A binder to the IDEAL domain-containing protein from Bacillaceae faces a mixed surface of helices and loops. Aromatic rings and methionines, which favor burial, lie beside aspartates, serines and an arginine, which need new polar partners when water is displaced. The problem is to satisfy both kinds of group at once, here with a nanobody of 116 residues. All structures and outcomes are computed predictions, with no affinity measurement behind them.

Target sequence: MWVLLKRKKNAGYTLFVPSGVRHEYPLVDLTEQKVVGTVIYKDKVYLKVLVNLKEDTVSVEGSVSDLGDLSMDKESYIDMFQSDARFFVNNHISDPQKYYEELNESIN

Starting nanobody: QLQLVESGGGLVQAGGSMRLSCAASGSIIDYKMGWHRQAPGKQRELVAAIFSTSGLYDDSVKGRFTISRDNTKNTVYLQMNSLKVEDTAVYYCARYILSSSIPDYWGQGTQVTVSS

Modelled complex:
């Protein structure tokens, strides 16, 4: 069993952003097919994206420009949240964090 | 079953440049892709990842390496400039489960050797 693989899966994304830029999904509504993604740095939300798959619309609040090279650009985050939203809804995943945690544990 | 094949490695002098390619046997358009490396006696470490058009980098390679992709060719690139001896490693291409940090496919690796 490789400690590297376990650590890499849990910490790999953090290594790209040593100052702690991360993203979360505070809302996944499978019935309404709505997903909210947020970009967070030091406990502050910088970008909030609402993906509505029923209406094929995206609403965006905030900006990542103050994060400079610590984060992806805004357009890339929008693309990412749209792709993730389709995946969560199509696979009936209402809790992405739990889903990823269970995948990591299956390695052990 | 997706296959990832790295190419472009070899021997290069310190200060030189090298470009790695990773050809995928299927579509990568909705996936985060990454490059990892493993030096002799060390654990495999993440070097760079890309989603859409945005690359993110480990601090040790920032400003020297550039990750890019060509979705029409299902190929990911790593341009490595100002190479140092400590960049010597086997470089692996990875596809992640969409935007996650959980890899589901790995290439076989390509050796990069930087001589002083």
């Amino acid at each position: 069993m490789w400690v590297l693989l376990k650590r890499k899966k849990n910490a790999g994304y953090t290594l790209f952003v040593p100052s702690g830029v991360r993203h979360e999904y505070p809302l996944v509504d499978l019935t309404e097919q709505k997903v909210v993604g947020t970009v967070i740095y030091k406990d502050k939300v910088y970008l909030k994206v609402l993906v509505n798959l029923k209406e094929d619309t995206v609403s965006v609040e905030g900006s990542v420009s103050d994060l400079g090279d610590l984060s992806m650009d805004k357009e890339s985050y929008i693309d990412m949240f749209q792709s993730d939203a389709r995946f969560f809804v199509n696979n009936h995943i209402s809790d992405p964090q739990k889903y990823y945690e269970e995948l990591n544990e299956s390695i052990n | 079953q997706l296959q990832l094949v790295e190419s472009g490695g070899g021997l290069v002098q310190a200060g030189g440049s090298m470009r790695l390619s990773c050809a995928a046997s299927g579509s990568i358009i909705d996936y985060k892709m990454g490059w990892h490396r493993q030096a002799p006696g060390k654990q495999r470490e993440l070097v760079a990842a890309i989603f859409s058009t945005s690359g993110l980098y480990d601090d040790s390679v920032k400003g020297r390496f550039t990750i890019s992709r060509d979705n029409t060719k299902n190929t990911v690139y790593l341009q490595m400039n100002s190479l140092k001896v400590e960049d010597t490693a086997v470089y692996y291409c990875a596809r992640y489960i969409l935007s996650s940090s959980i890899p589901d496919y790995w290439g076989q690796g390509t050796q990069v050797t930087v001589s002083s």

Residues are numbered sequentially along each chain, not by an antibody scheme, and CDR1, CDR2 and CDR3 are the nanobody's variable loops. Each mutant is compared with the parent, the best design so far.

## Mutant 1: p.Asp30Pro

Binder Asp30, in CDR1, forms a hydrogen bond to target Ser83 and a salt bridge with target Arg86. Replacing it with proline is expected to hurt. The mutant has no reliably modelled binding position, so its contacts are unknown. Proline lacks the negative charge and also restricts the backbone, and either could be costly.

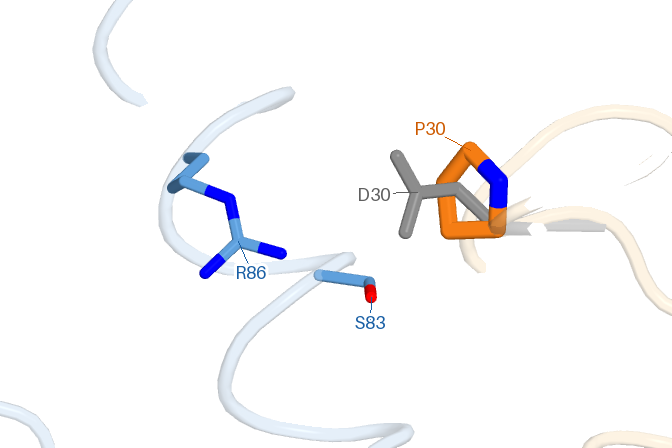
The p.Asp30Pro mutant is laid onto the parent's pose near target Ser83 and Arg86, with the old side chain gray, the new one orange and target residues blue. The close-ups each come from a single predicted structure, whose polar contacts are dashed; only those that persist from model to model count as bonds in the text.

## Mutant 2: p.Ser54Asn

In CDR2, Ser54 rests against target Met72 and hydrogen-bonds to target Asp73 and Ser76. Asparagine, also polar but larger, is expected to hurt. No dependable complex emerges. A plausible reading is that these bonds need the short reach of a hydroxyl, which an amide cannot copy.

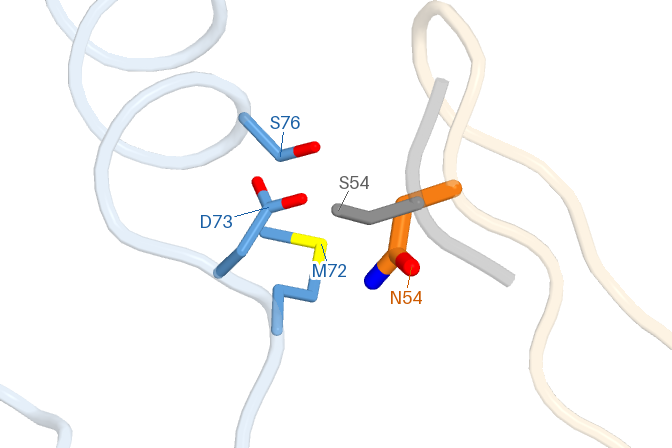
The p.Ser54Asn substitution is shown with target Met72, Asp73 and Ser76.

## Mutant 3: p.Asp30Gly

Glycine removes the binder side chain that reaches target Ser83 and Arg86. The substitution is expected to hurt, and the nanobody's placement becomes uncertain. Since flexible glycine and rigid proline both fare worse, their shared loss of the carboxylate is the simplest explanation.

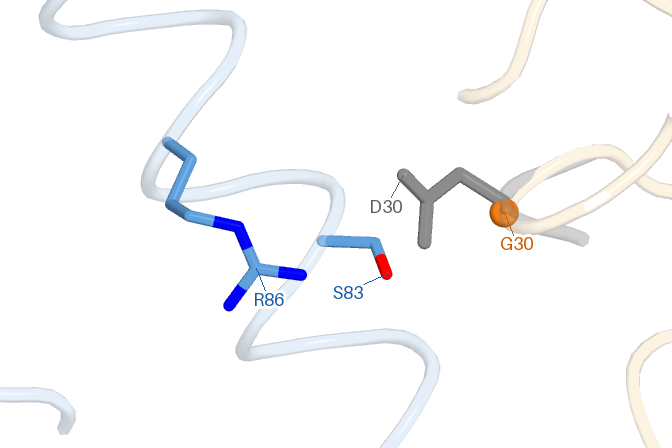
The p.Asp30Gly mutant is overlaid on the parent's pose beside target Ser83 and Arg86.

## Mutant 4: p.Ser54Met + p.Ile102Val

Methionine replaces the binder serine bonded to target Asp73 and Ser76, while valine shortens CDR3 Ile102, which touches target Asn104. Together they are expected to hurt. The new contacts cannot be assigned. Loss of the serine hydroxyl is a likely cause, but the smaller valine may contribute.

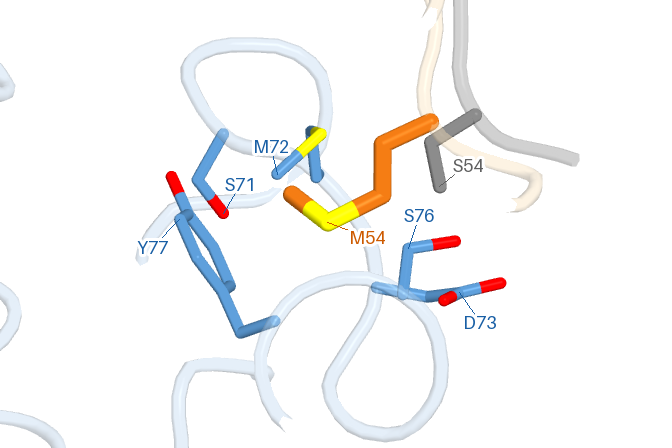
Laid onto the parent's pose, p.Ser54Met appears near target Met72, Asp73 and Ser76.

## Mutant 5: p.Asp30Thr + p.Ser54Leu

This pair alters binder Asp30, the partner of target Arg86, and binder Ser54, the partner of target Asp73 and Ser76. It is expected to hurt, and yields no trustworthy pose. Threonine cannot form a salt bridge and a leucine side chain cannot hydrogen-bond, so two polar attachments may be weakened at once.

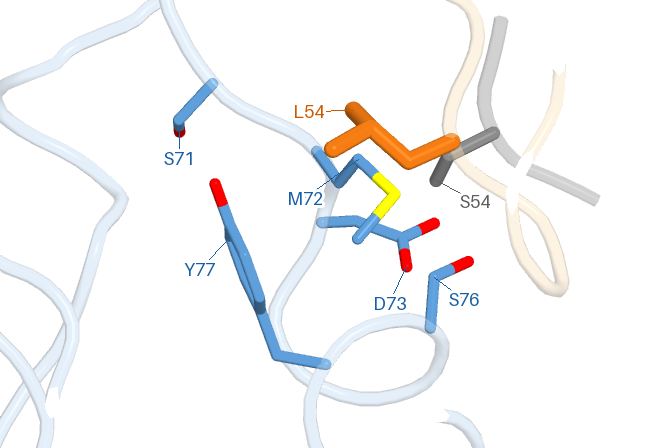
The p.Ser54Leu substitution is superimposed on the parent's pose by target Met72, Asp73 and Ser76.

## Mutant 6: p.Thr53Gln

Thr53 of CDR2 only grazes target Asp73 and Ser76. Glutamine here is expected to make no real difference, and the parent is retained. The new residue merely brushes target Ser76, which suggests that little is lost or gained.

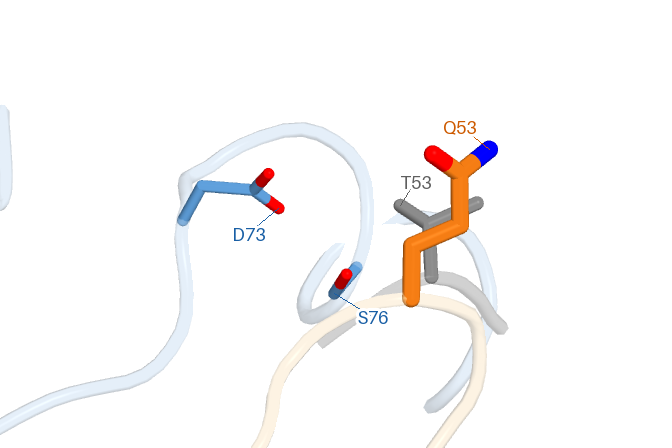
Target Asp73 and Ser76 are drawn alongside p.Thr53Gln.

## Mutant 7: p.Tyr57Phe

Phenylalanine removes the hydroxyl of CDR2 Tyr57, a residue with no persistent target contact. The expected effect is to hurt binding, and the complex is no longer modelled with confidence. Interface contacts do not explain this, although the hydroxyl might support the nanobody's own structure.

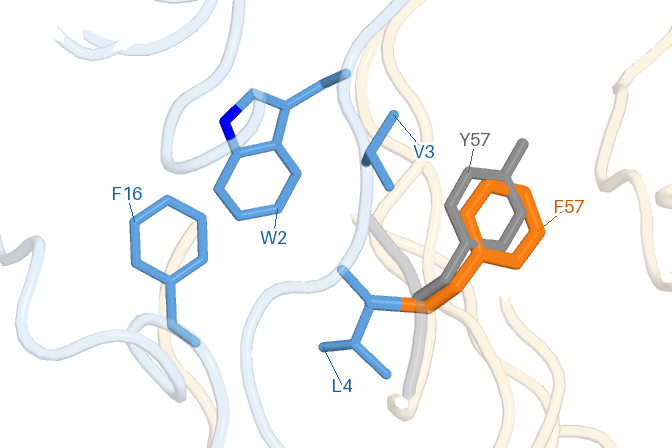
The p.Tyr57Phe substitution is shown with target Trp2, Val3, Leu4 and Phe16.

## Mutant 8: p.Leu56His + p.Ser99Asn

Leu56 of CDR2 lies against target Ser71 and Met72. Ser99 of CDR3 touches target Met80 and hydrogen-bonds to target Asp84. Changing both is expected to hurt and leaves the binding geometry unresolved. Histidine may be too polar beside the methionine, or asparagine too long for the bond to the aspartate.

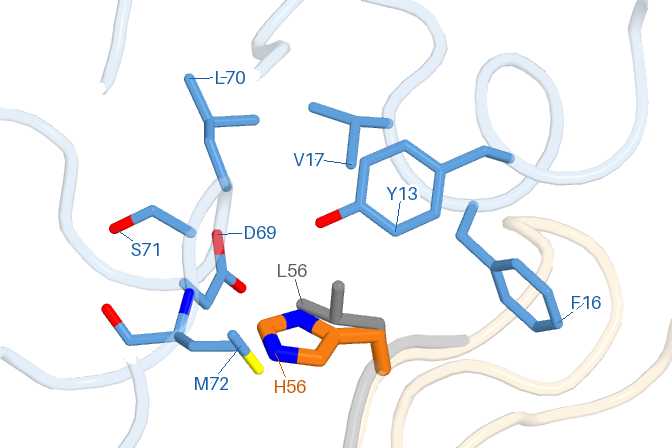
On the parent's pose, p.Leu56His is drawn with target Val17, Ser71 and Met72.

## Mutant 9: p.Leu56Phe + p.Leu98Met

Two binder leucines change here: Leu56, beside target Ser71 and Met72, and Leu98 of CDR3, against target Phe87. Both replacements are hydrophobic, and the combination is expected to hurt. With no reliable pose the cause is open, but shape may matter, since one branched side chain becomes a flat ring and the other a flexible chain.

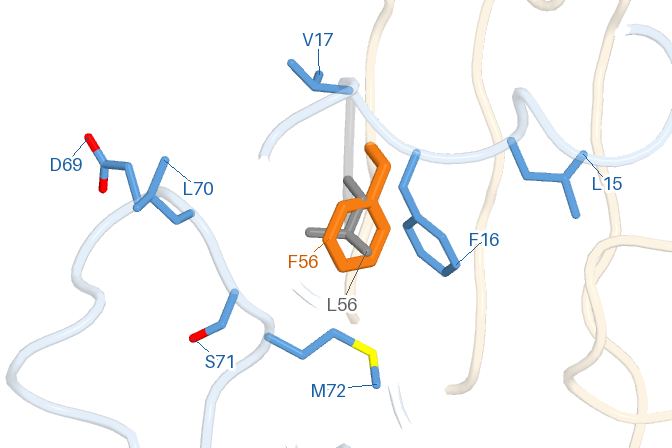
The p.Leu56Phe substitution appears with target Phe16, Val17, Ser71 and Met72.

## Mutant 10: p.Thr53Arg + p.Leu98Tyr

Arginine replaces binder Thr53, which skims target Asp73 and Ser76, and tyrosine replaces binder Leu98, which leans on target Phe87. The pair is expected to help greatly, and this mutant becomes the parent.

Binder Arg53 now lies along target Glu75 and forms a salt bridge with it, while binder Tyr98 keeps the contact with target Phe87. The long, positive arginine reaches an acid that threonine and glutamine do not engage, and tyrosine offers a broad ring to an aromatic neighbor. Either or both could account for the gain, as neither is tested alone.

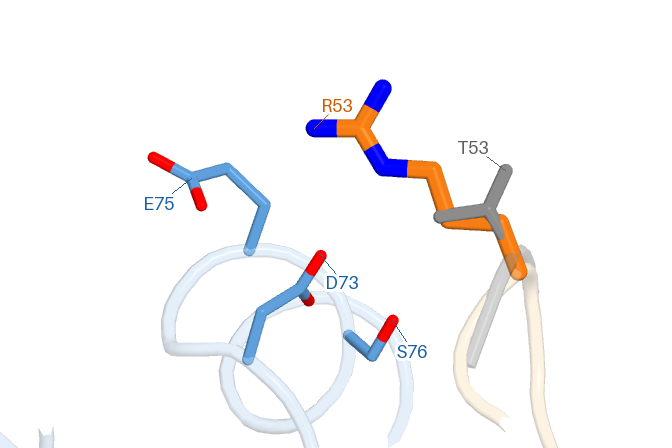
The p.Thr53Arg substitution is shown with target Asp73, Glu75 and Ser76.

## Mutant 11: p.Ser101Leu

Ser101 of CDR3 sits against target Leu15. Putting leucine in its place is expected to hurt badly, and no credible binding arrangement is found. As this parent sits on the target, there may be too little room for the larger side chain.

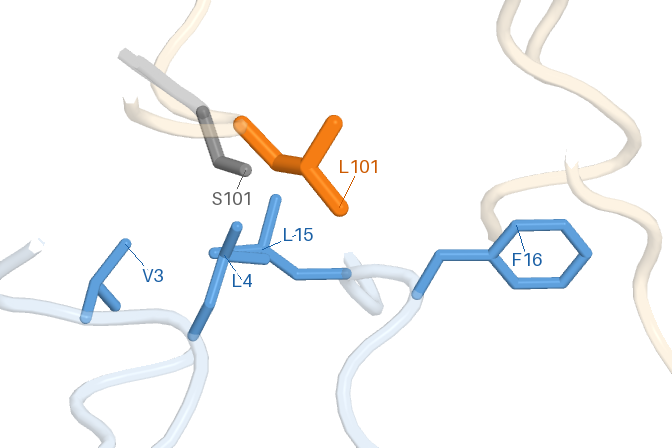
The p.Ser101Leu mutant is laid onto the parent's pose near target Val3, Leu4, Leu15 and Phe16.

## Mutant 12: p.Lys32Leu + p.Pro103Ala

Lys32 of CDR1 makes no lasting target contact, and Pro103 of CDR3 only brushes target Tyr13. Their replacement by leucine and alanine is expected to help, and both substitutions are carried forward.

Binder Leu32 also lacks a steady partner, and binder Ala103 just reaches target Ile107, but the nanobody as a whole shifts. Its Phe51 gains contact with target Ser83 and its Tyr98 with target Asp84, while its Asp30 now bonds to Ser83 through the backbone instead of the side chain. The benefit is probably indirect: removing a charge, a backbone constraint or both may let the loops settle differently.

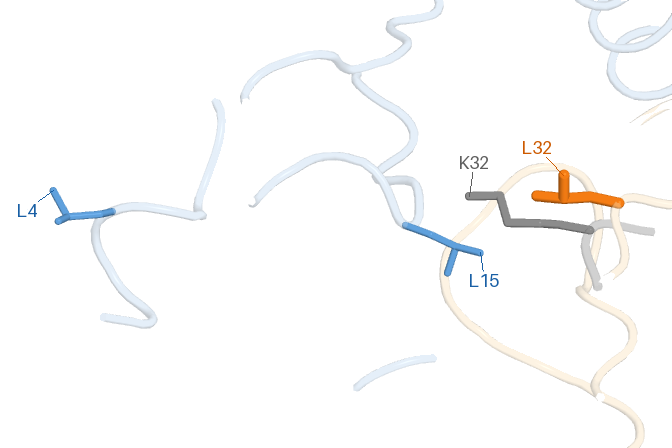
Target Leu4 and Leu15 are drawn with p.Lys32Leu.

## Mutant 13: p.Ala49Leu + p.Ser101Ala

Ala49 of CDR2 lightly touches target Phe16, and binder Ser101 now hydrogen-bonds to target Tyr100. Enlarging the first and trimming the second is expected to hurt. Binder Leu49 still only grazes target Phe16, while binder Ala101 rests on that ring and loses the hydrogen bond. A methyl group may bury too little to repay the loss, or Leu49 may crowd its own neighbors.

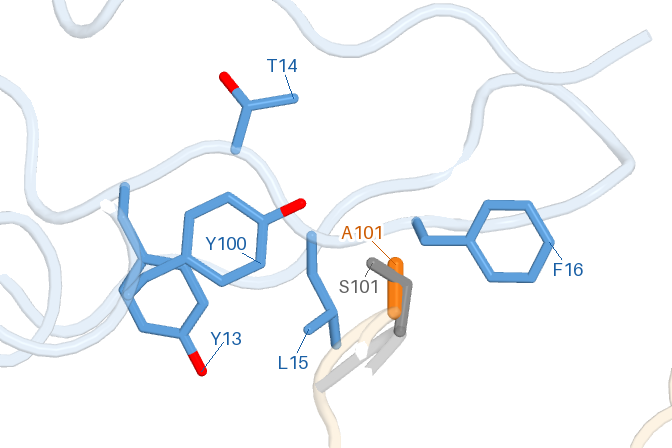
The p.Ser101Ala substitution appears with target Leu15, Phe16 and Tyr100.

## Mutant 14: p.Ser54Leu + p.Ser100Tyr

Binder Ser54 touches target Met72 and bonds to target Ser76 and the backbone of target Asp73. Ser100 of CDR3 lies against target Tyr100. Exchanging these serines for leucine and tyrosine is expected to hurt severely, with no dependable pose. The result fits the earlier losses at position 54, so the tyrosine's own effect cannot be judged.

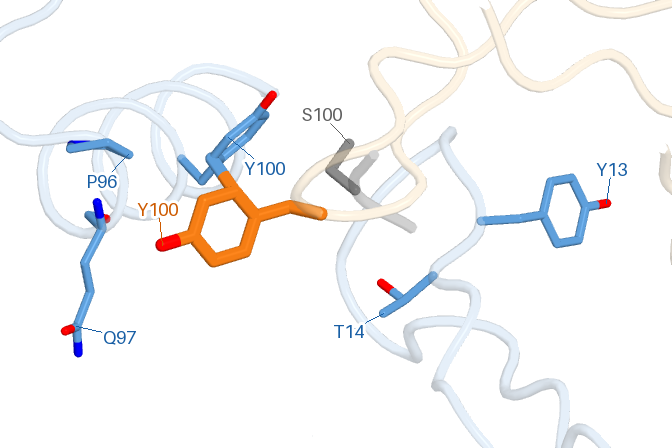
The binder's p.Ser100Tyr is shown with target Tyr13, Pro96, Gln97 and Tyr100.

## Mutant 15: p.Ser101Leu

Leucine again replaces binder Ser101, which in the present parent hydrogen-bonds to target Tyr100. This time it is expected to help, and the mutant becomes the parent.

Binder Leu101 settles against target Phe16, where it probably buries enough nonpolar surface to outweigh the lost bond. The parents of mutants 11 and 15 differ only by p.Lys32Leu + p.Pro103Ala, so that pair reverses the predicted effect, plausibly by shifting the nanobody until leucine fits.

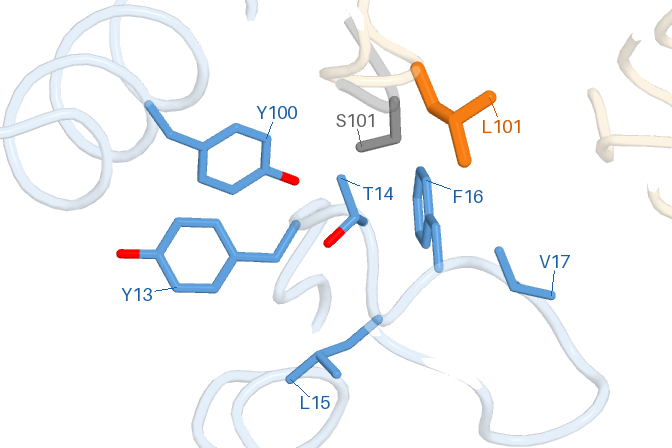
The p.Ser101Leu substitution is drawn with target Leu15, Phe16, Val17 and Tyr100.

## Mutant 16: p.Ser54Leu + p.Leu56Tyr

Both substitutions fall in CDR2, where Ser54 bonds to target Asp73 and Ser76, and Leu56 nestles against target Val17, Ser71 and Met72. They are expected to hurt greatly, and the mutant cannot be placed with confidence. Losing a hydroxyl while adding bulk at two nearby positions probably spoils the loop's close fit.

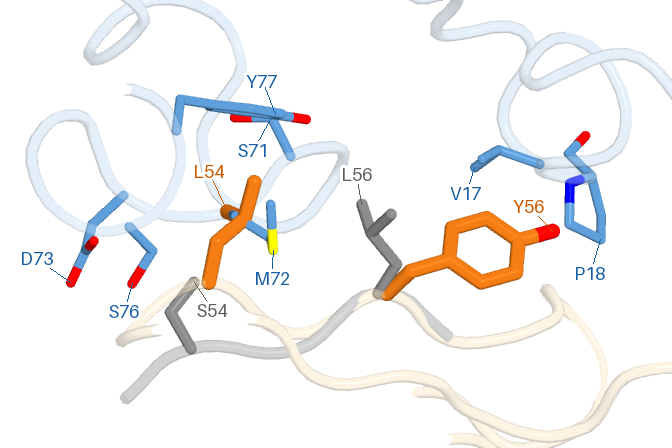
The p.Ser54Leu + p.Leu56Tyr mutant is overlaid on the parent's pose near target Val17, Ser71, Met72, Asp73 and Ser76.

## The resulting design

The best design is mutant 15, which carries p.Lys32Leu + p.Thr53Arg + p.Leu98Tyr + p.Ser101Leu + p.Pro103Ala. Together these are expected to help greatly relative to the starting nanobody, and the interface is confidently modelled.

Final sequence: QLQLVESGGGLVQAGGSMRLSCAASGSIIDYLMGWHRQAPGKQRELVAAIFSRSGLYDDSVKGRFTISRDNTKNTVYLQMNSLKVEDTAVYYCARYIYSSLIADYWGQGTQVTVSS

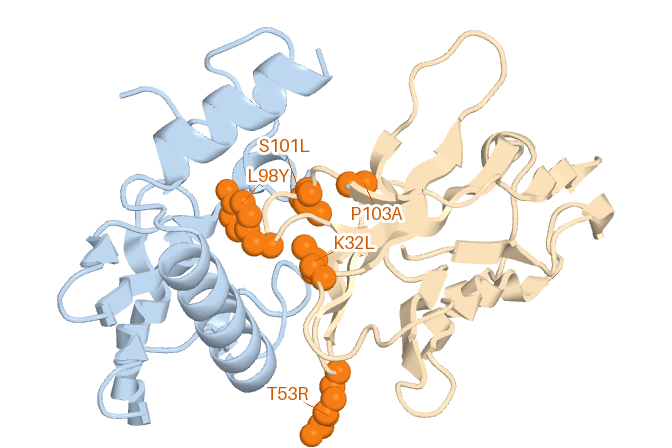
The whole final complex is shown with the target pale blue, the binder pale orange and the side chains that differ from the start as orange spheres.

## What the target asks of a binder

On the polar part of the site, the predictions favor short, matched partners. Binder Asp30 supplies a negative charge for target Arg86. Binder Ser52, Ser54 and Ser99 supply hydroxyls for target Asp79, the Asp73 backbone and Asp84, respectively, although only Ser54 of these three is tested alone. Arginine is favored at binder position 53 in company with Tyr98, but its salt bridge to target Glu75 does not persist in the final model, where it makes a backbone bond to target Ser76.

On the nonpolar part, they favor hydrophobic side chains of suitable shape. Binder Phe51 covers target Met72 and Met80, and binder Leu56 meets target Val17 and Met72. In CDR3, Tyr98 lies among target Phe87, Phe88 and Tyr99, Ile97 and Ile102 both contact target Leu103, and Leu101 covers target Phe16.

The predictions argue against removing the charge at binder position 30, enlarging Ser54 or dropping the hydroxyl of Tyr57. Rings at position 56 also look unfavorable, though that evidence comes only from double mutants. Leucine at binder position 101 is favored with Leu32 and Ala103 in place, and is best avoided without them.